# Side-chain changes in a minibinder against a PqqA binding protein

The target is a PqqA binding protein from Alphaproteobacteria.

Target sequence: MRCALVPARRALLCLCVAGHDPAGRLRAGNRRVTTESAVPAFRRGAKFRFDAVRDAWVLLAPEKLFMPDEIAVEILKLIDGTRSIDAIVDDLAARFEAPRDMIATDVVAALEDLATRGTLTLAEPS

Starting binder sequence: SVSDFVLDNLKKLNEPEVRREVKRRIRNEMSVDDARELVIYAKVLPEIPEYVRREAEEKLRQQ

The predicted pose of the binder on its target:
């Protein structure tokens, strides 16, 4: 029962991290608004993989190990450095049969949080 | 990469054959960047035995 209970109203994403320090309070996008054309990519030193010891997907980063929740795992699986947020949202909306705008909101929020934590970049295509 | 080999074998790093292969890869195949990552991961994952971190740090000292 781990990072299980998020209020049901918008509980599509909960990023549970073992040993995580929530004092890493970071500003959500001050000037830049992340658009769906942005392309997420993992930073050097970040590694998303299945951990057989923990029987769970983990995101390894300097100083911290993150254990994303079930939905965040599906988002992270789609990050390949070439796929835009738009493509990620389309994939998830089709697979989960959920309103696209709800999926988009949650995907953008999760990716912005992970970028603020220094685990990935959100580059706009030139 | 050598870091990926270590991470793929977390449960077996103390088996003699695996330990020998890990040491061989660190000493002979690992890049400086890979060694820096492995030291980072060894500090985050308690399942990585100290010999792995020590070998990676020794590789960095030889640079």
């Amino acid at each position: 029962m781990r990072c299980a209970l998020v209020p049901a109203r918008r509980a599509l994403l909960c990023l549970c991290v073992a040993g995580h320090d929530p004092a890493g309070r970071l500003r959500a996008g001050n000037r830049r608004v992340t658009t769906e054309s942005a392309v997420p990519a993992f930073r050097r030193g970040a590694k998303f993989r299945f951990d057989a010891v923990r029987d769970a997907w983990v995101l390894l980063a300097p100083e911290k190990l993150f254990m994303p929740d079930e939905i965040a795992v599906e988002i992270l699986k789609l990050i390949d450095g070439t796929r835009s947020i738009d493509a990620i949202v389309d994939d998830l909306a089709a697979r989960f049969e959920a309103p696209r705008d709800m999926i988009a909101t949650d995907v953008v929020a999760a990716l912005e949080d992970l970028a603020t934590r220094g685990t990935l970049t959100l580059a706009e295509p030139s | 990469s050598v870091s990926d080999f270590v991470l793929d074998n977390l449960k077996k790093l103390n088996e003699p054959e695996v330990r020998r292969e890990v040491k061989r890869r660190i000493r002979n195949e690992m890049s400086v960047d890979d060694a820096r990552e492995l030291v980072i991961y060894a500090k985050v994952l308690p399942e990585i035995p100290e010999y792995v971190r020590r070998e990676a740090e020794e590789k960095l000292r030889q640079q």

All structures here are computed, so every effect on binding is a prediction, not a measurement.

## Lysine in place of Leu10

The binder's Leu10 sits in a loop, against target Val53. The lysine variant is predicted to be a weaker binder than the starting design, which remains the running best. It has no reliable pose, but a charged side chain is probably a poor partner for valine.

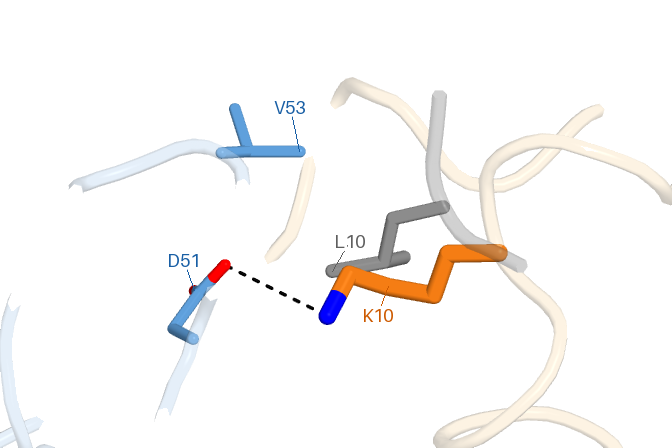
Lysine in place of Leu10 near target Asp51 and Val53, with the old side chain gray, the new one orange and target residues blue. Dashes in these pictures mark polar contacts in a single prediction; some don't hold up in repeat predictions, and the text doesn't count them.

## Tryptophan in place of Leu45

Leu45, in another binder loop, rests on target Leu60. With tryptophan here, modelled binding appears diminished. The binder cannot be placed with confidence, perhaps because the indole needs more room than leucine does.

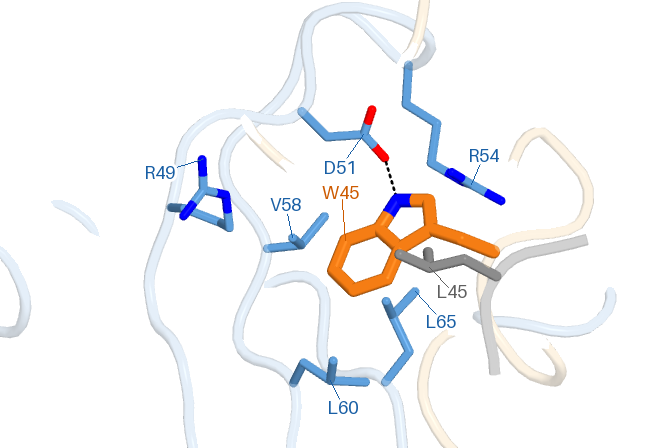
Tryptophan in place of Leu45, with target residues including Asp51, Leu60 and Leu65.

## Aspartate in place of Glu37

Glu37, on the binder's third helix, only grazes target Arg44, Gly45 and Lys47. Predicted affinity for the aspartate variant goes up sharply, and it becomes the running best. Asp37 hydrogen-bonds to the backbone of target Gly45. The charge is unchanged, so the shorter side chain probably positions the carboxylate better.

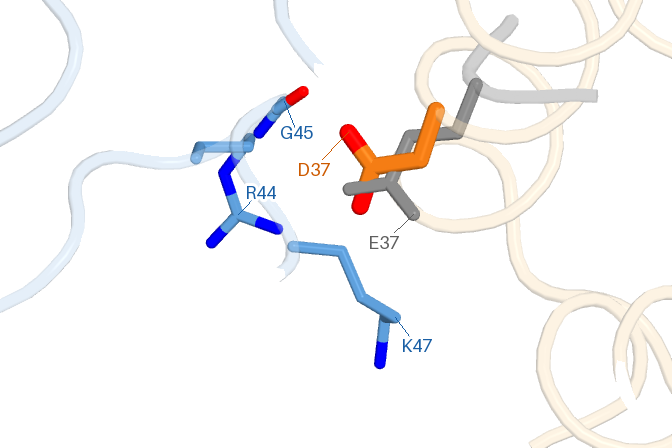
Aspartate in place of Glu37 beside target Arg44, Gly45 and Lys47.

## Valine in place of Glu47

The binder's loop residue Glu47 lies against target Val53 and forms a salt bridge with Arg54. There is reason to expect that valine makes binding much weaker. No dependable pose emerges; valine could offer a nonpolar contact, but the charge pairing is presumably missed.

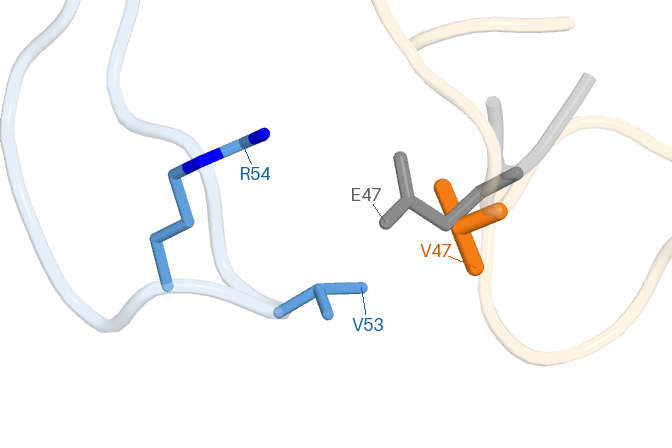
Valine in place of Glu47 near target Val53 and Arg54.

## Phenylalanine in place of Leu45

This change puts an aromatic ring where binder Leu45 meets target Leu60. The variant is predicted to be a far weaker binder than the running best. Its placement is uncertain, but together with tryptophan it suggests that shape matters here as well as hydrophobicity.

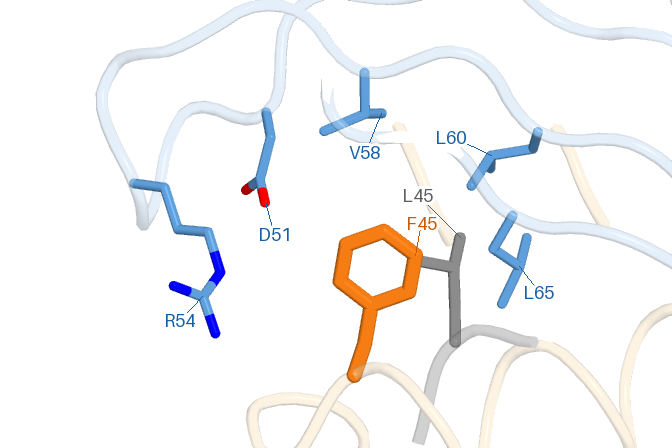
Phenylalanine in place of Leu45, with target residues including Val58, Leu60 and Leu65.

## Glycine in place of Val44

Val44, on the binder's third helix, nestles against target Glu63 and Lys64. In the presence of glycine, computed binding appears greatly diminished. The model settles on no clear pose. Removing the side chain likely costs packing and may loosen the helix.

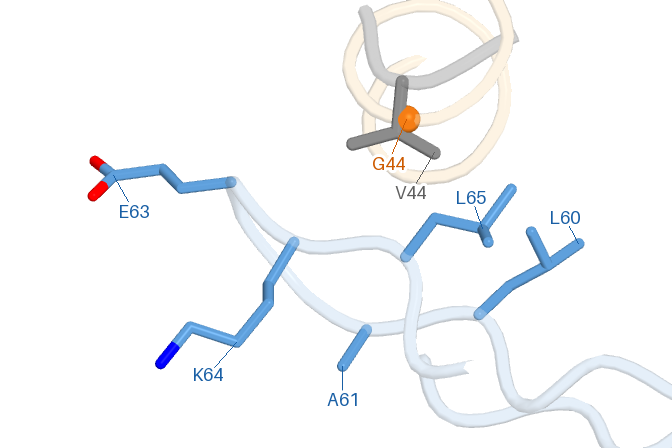
Glycine in place of Val44, with target residues including Glu63, Lys64 and Leu65.

## Glutamine in place of Asp37

Binder Asp37 holds the backbone of target Gly45 through a hydrogen bond. Predicted affinity for the glutamine variant drops steeply, and its pose is unresolved. Glutamine is both longer and neutral, and either difference could be responsible.

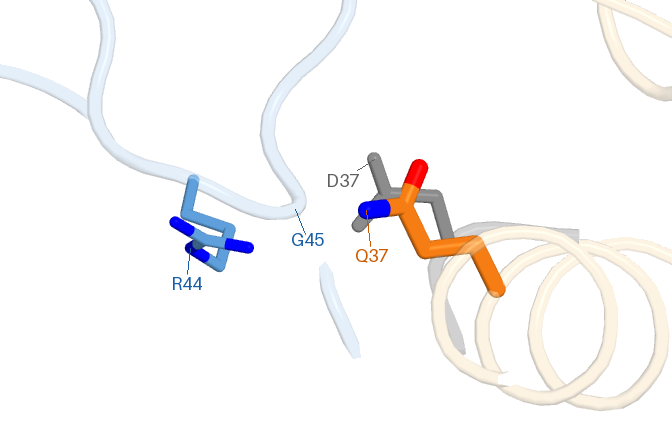
Glutamine in place of Asp37 near target Arg44 and Gly45.

## Valine in place of Leu7

Leu7, on the binder's first helix, contacts target Lys47, Arg49 and Leu60, and its backbone hydrogen-bonds to Arg49. Valine is expected to make binding weaker. It still touches Arg49 and Leu60 but loses Lys47, probably for lack of reach. New contacts elsewhere, including a hydrogen bond from binder Ser3 to target Lys47, apparently do not compensate.

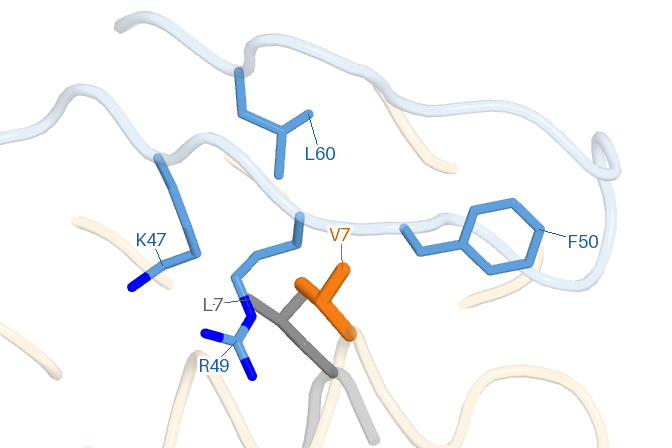
Valine in place of Leu7 among target Lys47, Arg49, Phe50 and Leu60.

## Glutamate in place of Asp33

Asp33, on the binder's third helix, leans on target Arg44 and pairs with its charge. The glutamate variant is about the same as the running best in predicted binding, and is not kept. Glu33 preserves those contacts and adds a backbone hydrogen bond to Arg44, so either acid seems to serve.

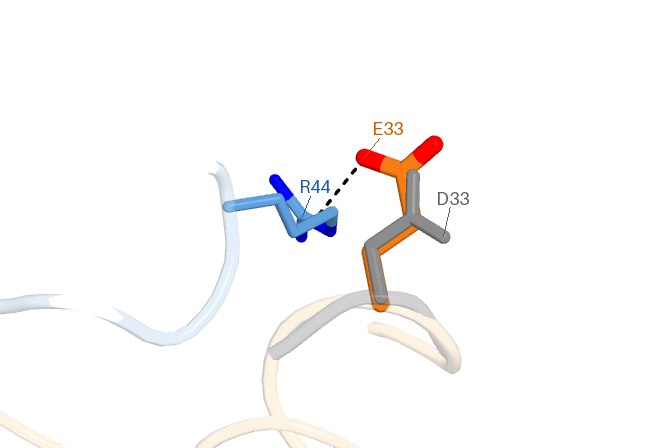
Glutamate in place of Asp33 beside target Arg44.

## Tryptophan in place of Asp4

On the binder's first helix, Asp4 makes a salt bridge with target Lys47. With tryptophan, modelled binding appears much reduced. There is no trustworthy pose, though lost charge and added bulk are both plausible causes.

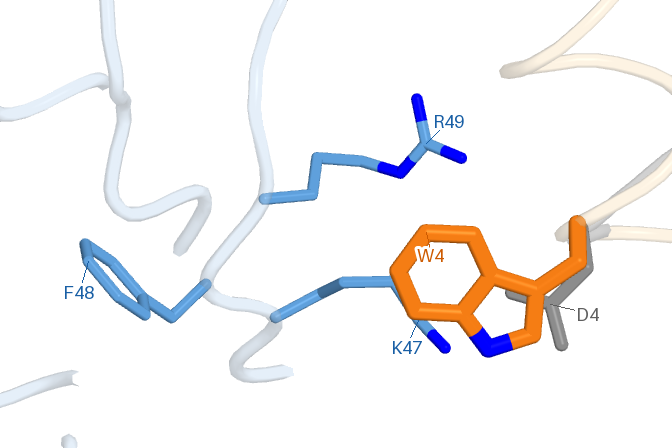
Tryptophan in place of Asp4, laid onto the earlier design's pose near target Lys47, Phe48 and Arg49.

## Isoleucine in place of Asp8

A helical turn further on, binder Asp8 forms a salt bridge with target Arg49. Predicted affinity for the isoleucine variant falls a long way. The complex is poorly defined, and the likely cost is leaving the arginine without this acidic partner.

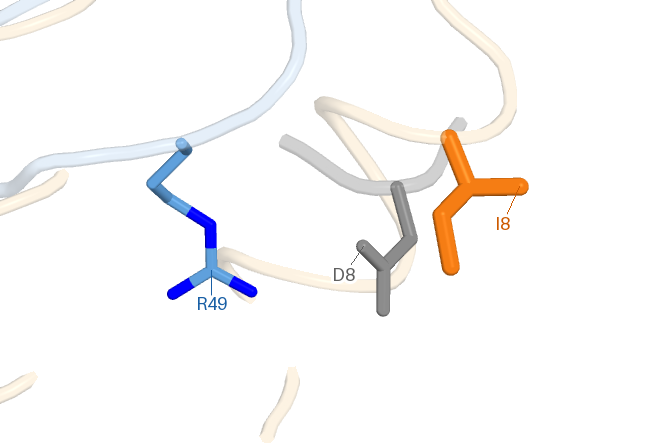
Isoleucine in place of Asp8 near target Arg49.

## Methionine in place of Asp37

Here a flexible, nonpolar side chain replaces the binder aspartate that hydrogen-bonds to target Gly45. There is reason to expect much weaker binding. Met37 merely brushes Gly45, and binder Asp33 loses its packing against target Arg44, although binder Tyr41 and Val44 gain contacts. Alongside glutamate and glutamine, this points to a preference for a short acid.

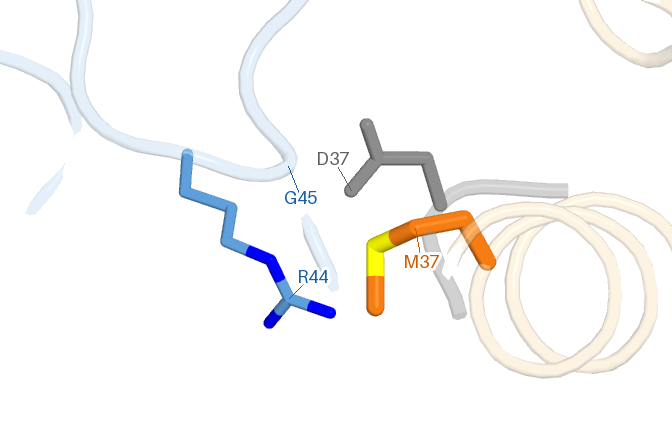
Methionine in place of Asp37 near target Arg44 and Gly45.

## Isoleucine in place of Leu60

The binder's own Leu60, on its fourth helix, makes no lasting contact with the target. The isoleucine variant is predicted to be a stronger binder and becomes the running best, with Asp37 retained. Ile60 has no persistent target contact either, so the contacts do not explain the gain.

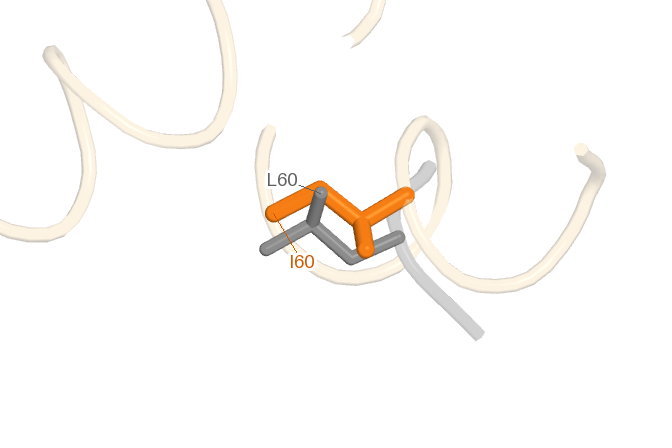
Isoleucine in place of binder Leu60, with no target residue close enough to draw.

## Tryptophan in place of Asp8

A large aromatic group now replaces the binder acid paired with target Arg49. In its presence, computed binding appears greatly diminished, with no convincing pose. As with isoleucine, the missing salt bridge is the simplest explanation.

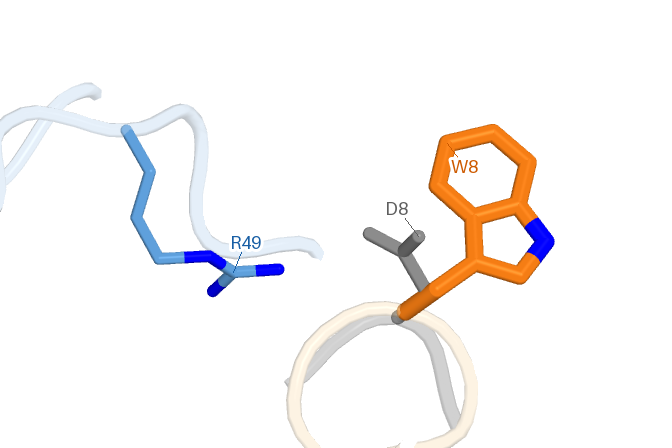
Tryptophan in place of Asp8 near target Arg49.

## Tyrosine in place of Leu7

Binder Leu7 sits among target Lys47, Arg49 and Leu60. Predicted affinity for the tyrosine variant goes down sharply. Its contacts cannot be assigned reliably, but tyrosine may be too large for a site where valine seems too short.

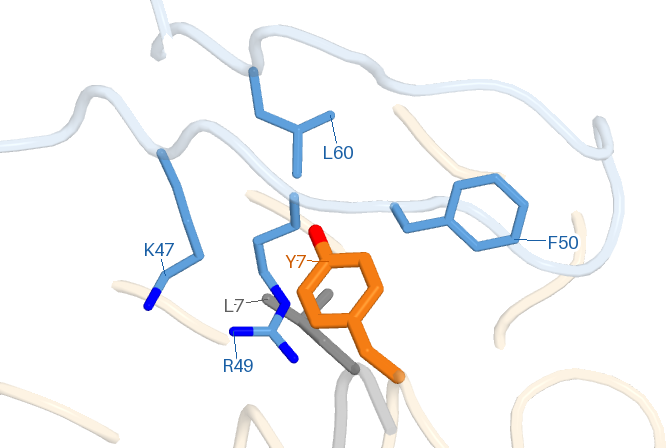
Tyrosine in place of Leu7 among target Lys47, Arg49, Phe50 and Leu60.

## Valine in place of Tyr41

Tyr41, on the binder's third helix, lies across target Lys47 and Leu60. Valine can be expected to make binding far weaker. The pose is in doubt, but so small a side chain probably cannot cover the same surface as the ring.

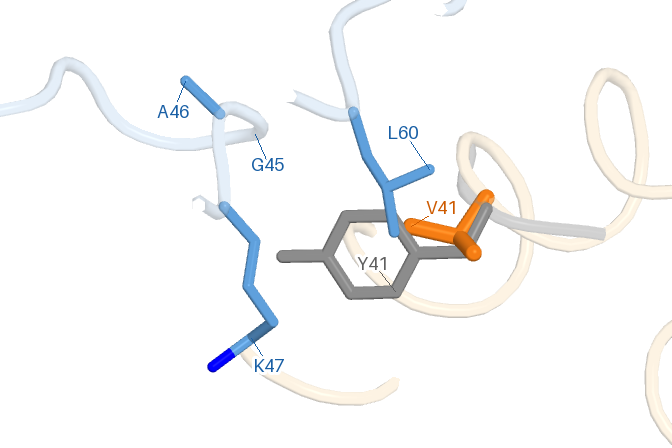
Valine in place of Tyr41, laid onto the earlier design's pose near target Gly45, Ala46, Lys47 and Leu60.

## Tryptophan in place of Leu45, with Asp37 and Ile60

Tryptophan again replaces the leucine resting on target Leu60, now in a binder carrying Asp37 and Ile60. This variant is a weaker predicted binder than the running best. Trp45 hydrogen-bonds to target Asp51 and contacts target Leu60 and Leu65. However, binder Leu7 loses its packing against target Leu60 and its hydrogen bond to Arg49, and binder Ile40 leaves target Pro62. Despite some other gains, the ring seems to fit at its neighbours' expense.

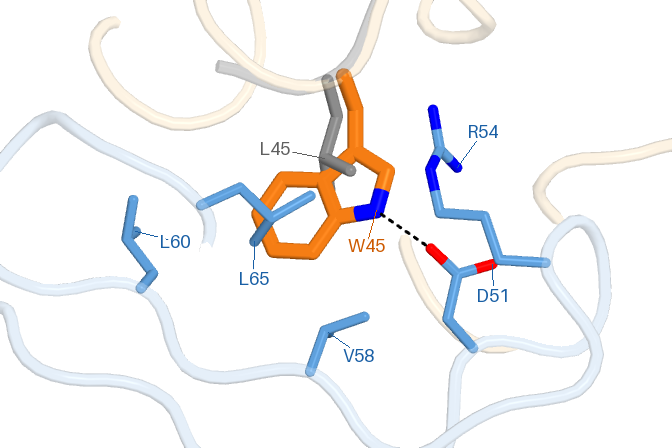
Tryptophan in place of Leu45 among target Asp51, Arg54, Val58, Leu60 and Leu65.

## Glycine in place of Ile40

Ile40, on the binder's third helix, presses against target Pro62. With glycine, modelled binding appears greatly enhanced, and this variant becomes the running best. Gly40 forms a backbone-to-backbone hydrogen bond with target Glu63. Binder Asp37 now touches target Pro62, binder Tyr41 hydrogen-bonds to the backbone of target Gly45, and binder Asp4 pairs with target Arg49, which loses its hydrogen bond to binder Leu7. Removing the side chain probably lets the helix approach the target loop more closely.

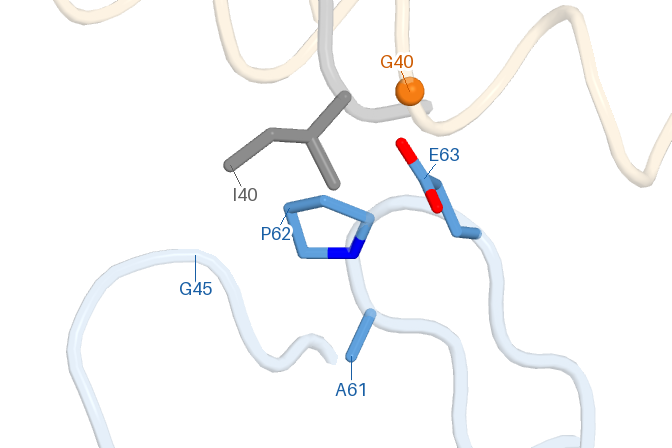
Glycine in place of Ile40 beside target Gly45, Ala61, Pro62 and Glu63.

## Leucine in place of Lys11

The binder's loop residue Lys11 runs along target Ala52 and Val53. Predicted affinity for the leucine variant stays about the same, and lysine is retained. Leu11 touches Val53 alone, suggesting that neither the charge nor the Ala52 contact is essential.

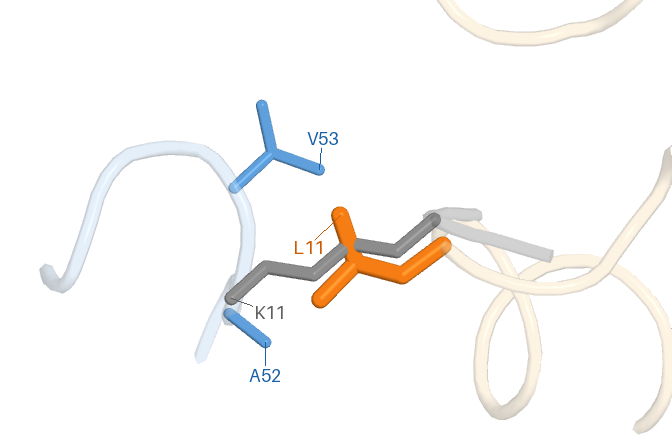
Leucine in place of Lys11 near target Ala52 and Val53.

## The overall best design

The best design carries aspartate in place of Glu37, glycine in place of Ile40 and isoleucine in place of Leu60. It is predicted to bind far better than the start, and its interface is modelled with confidence.

Final binder sequence: SVSDFVLDNLKKLNEPEVRREVKRRIRNEMSVDDARDLVGYAKVLPEIPEYVRREAEEKIRQQ

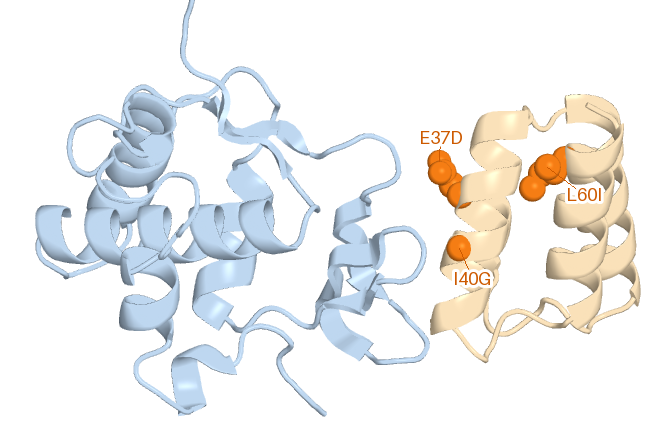
The whole final complex, with the target pale blue, the binder pale orange and side chains that differ from the start as orange spheres.

## What this target wants from a binder

The predictions favor acids facing the target's basic residues. Binder Asp4 pairs with target Lys47 and Arg49, binder Asp8 with target Arg49, and binder Glu47 with target Arg54. At binder position 37 they favor the short aspartate, which in the final model pairs with target Arg44 and rests on Pro62. Either acid serves at position 33.

They also favor closely sized packing residues: binder Leu7, Tyr41 and Leu45 around target Leu60, binder Val44 against target Glu63 to Leu65, and binder Leu10 on target Val53. Glycine is preferred to isoleucine at binder position 40, where the backbones meet. Position 11 accepts lysine or leucine, and isoleucine is favored at binder position 60 for reasons the interface does not reveal.

The changes to avoid, on these predictions, are replacing the interface acids with uncharged residues, putting aromatic rings at binder positions 7 or 45, shrinking positions 7, 41 or 44, and placing lysine at position 10.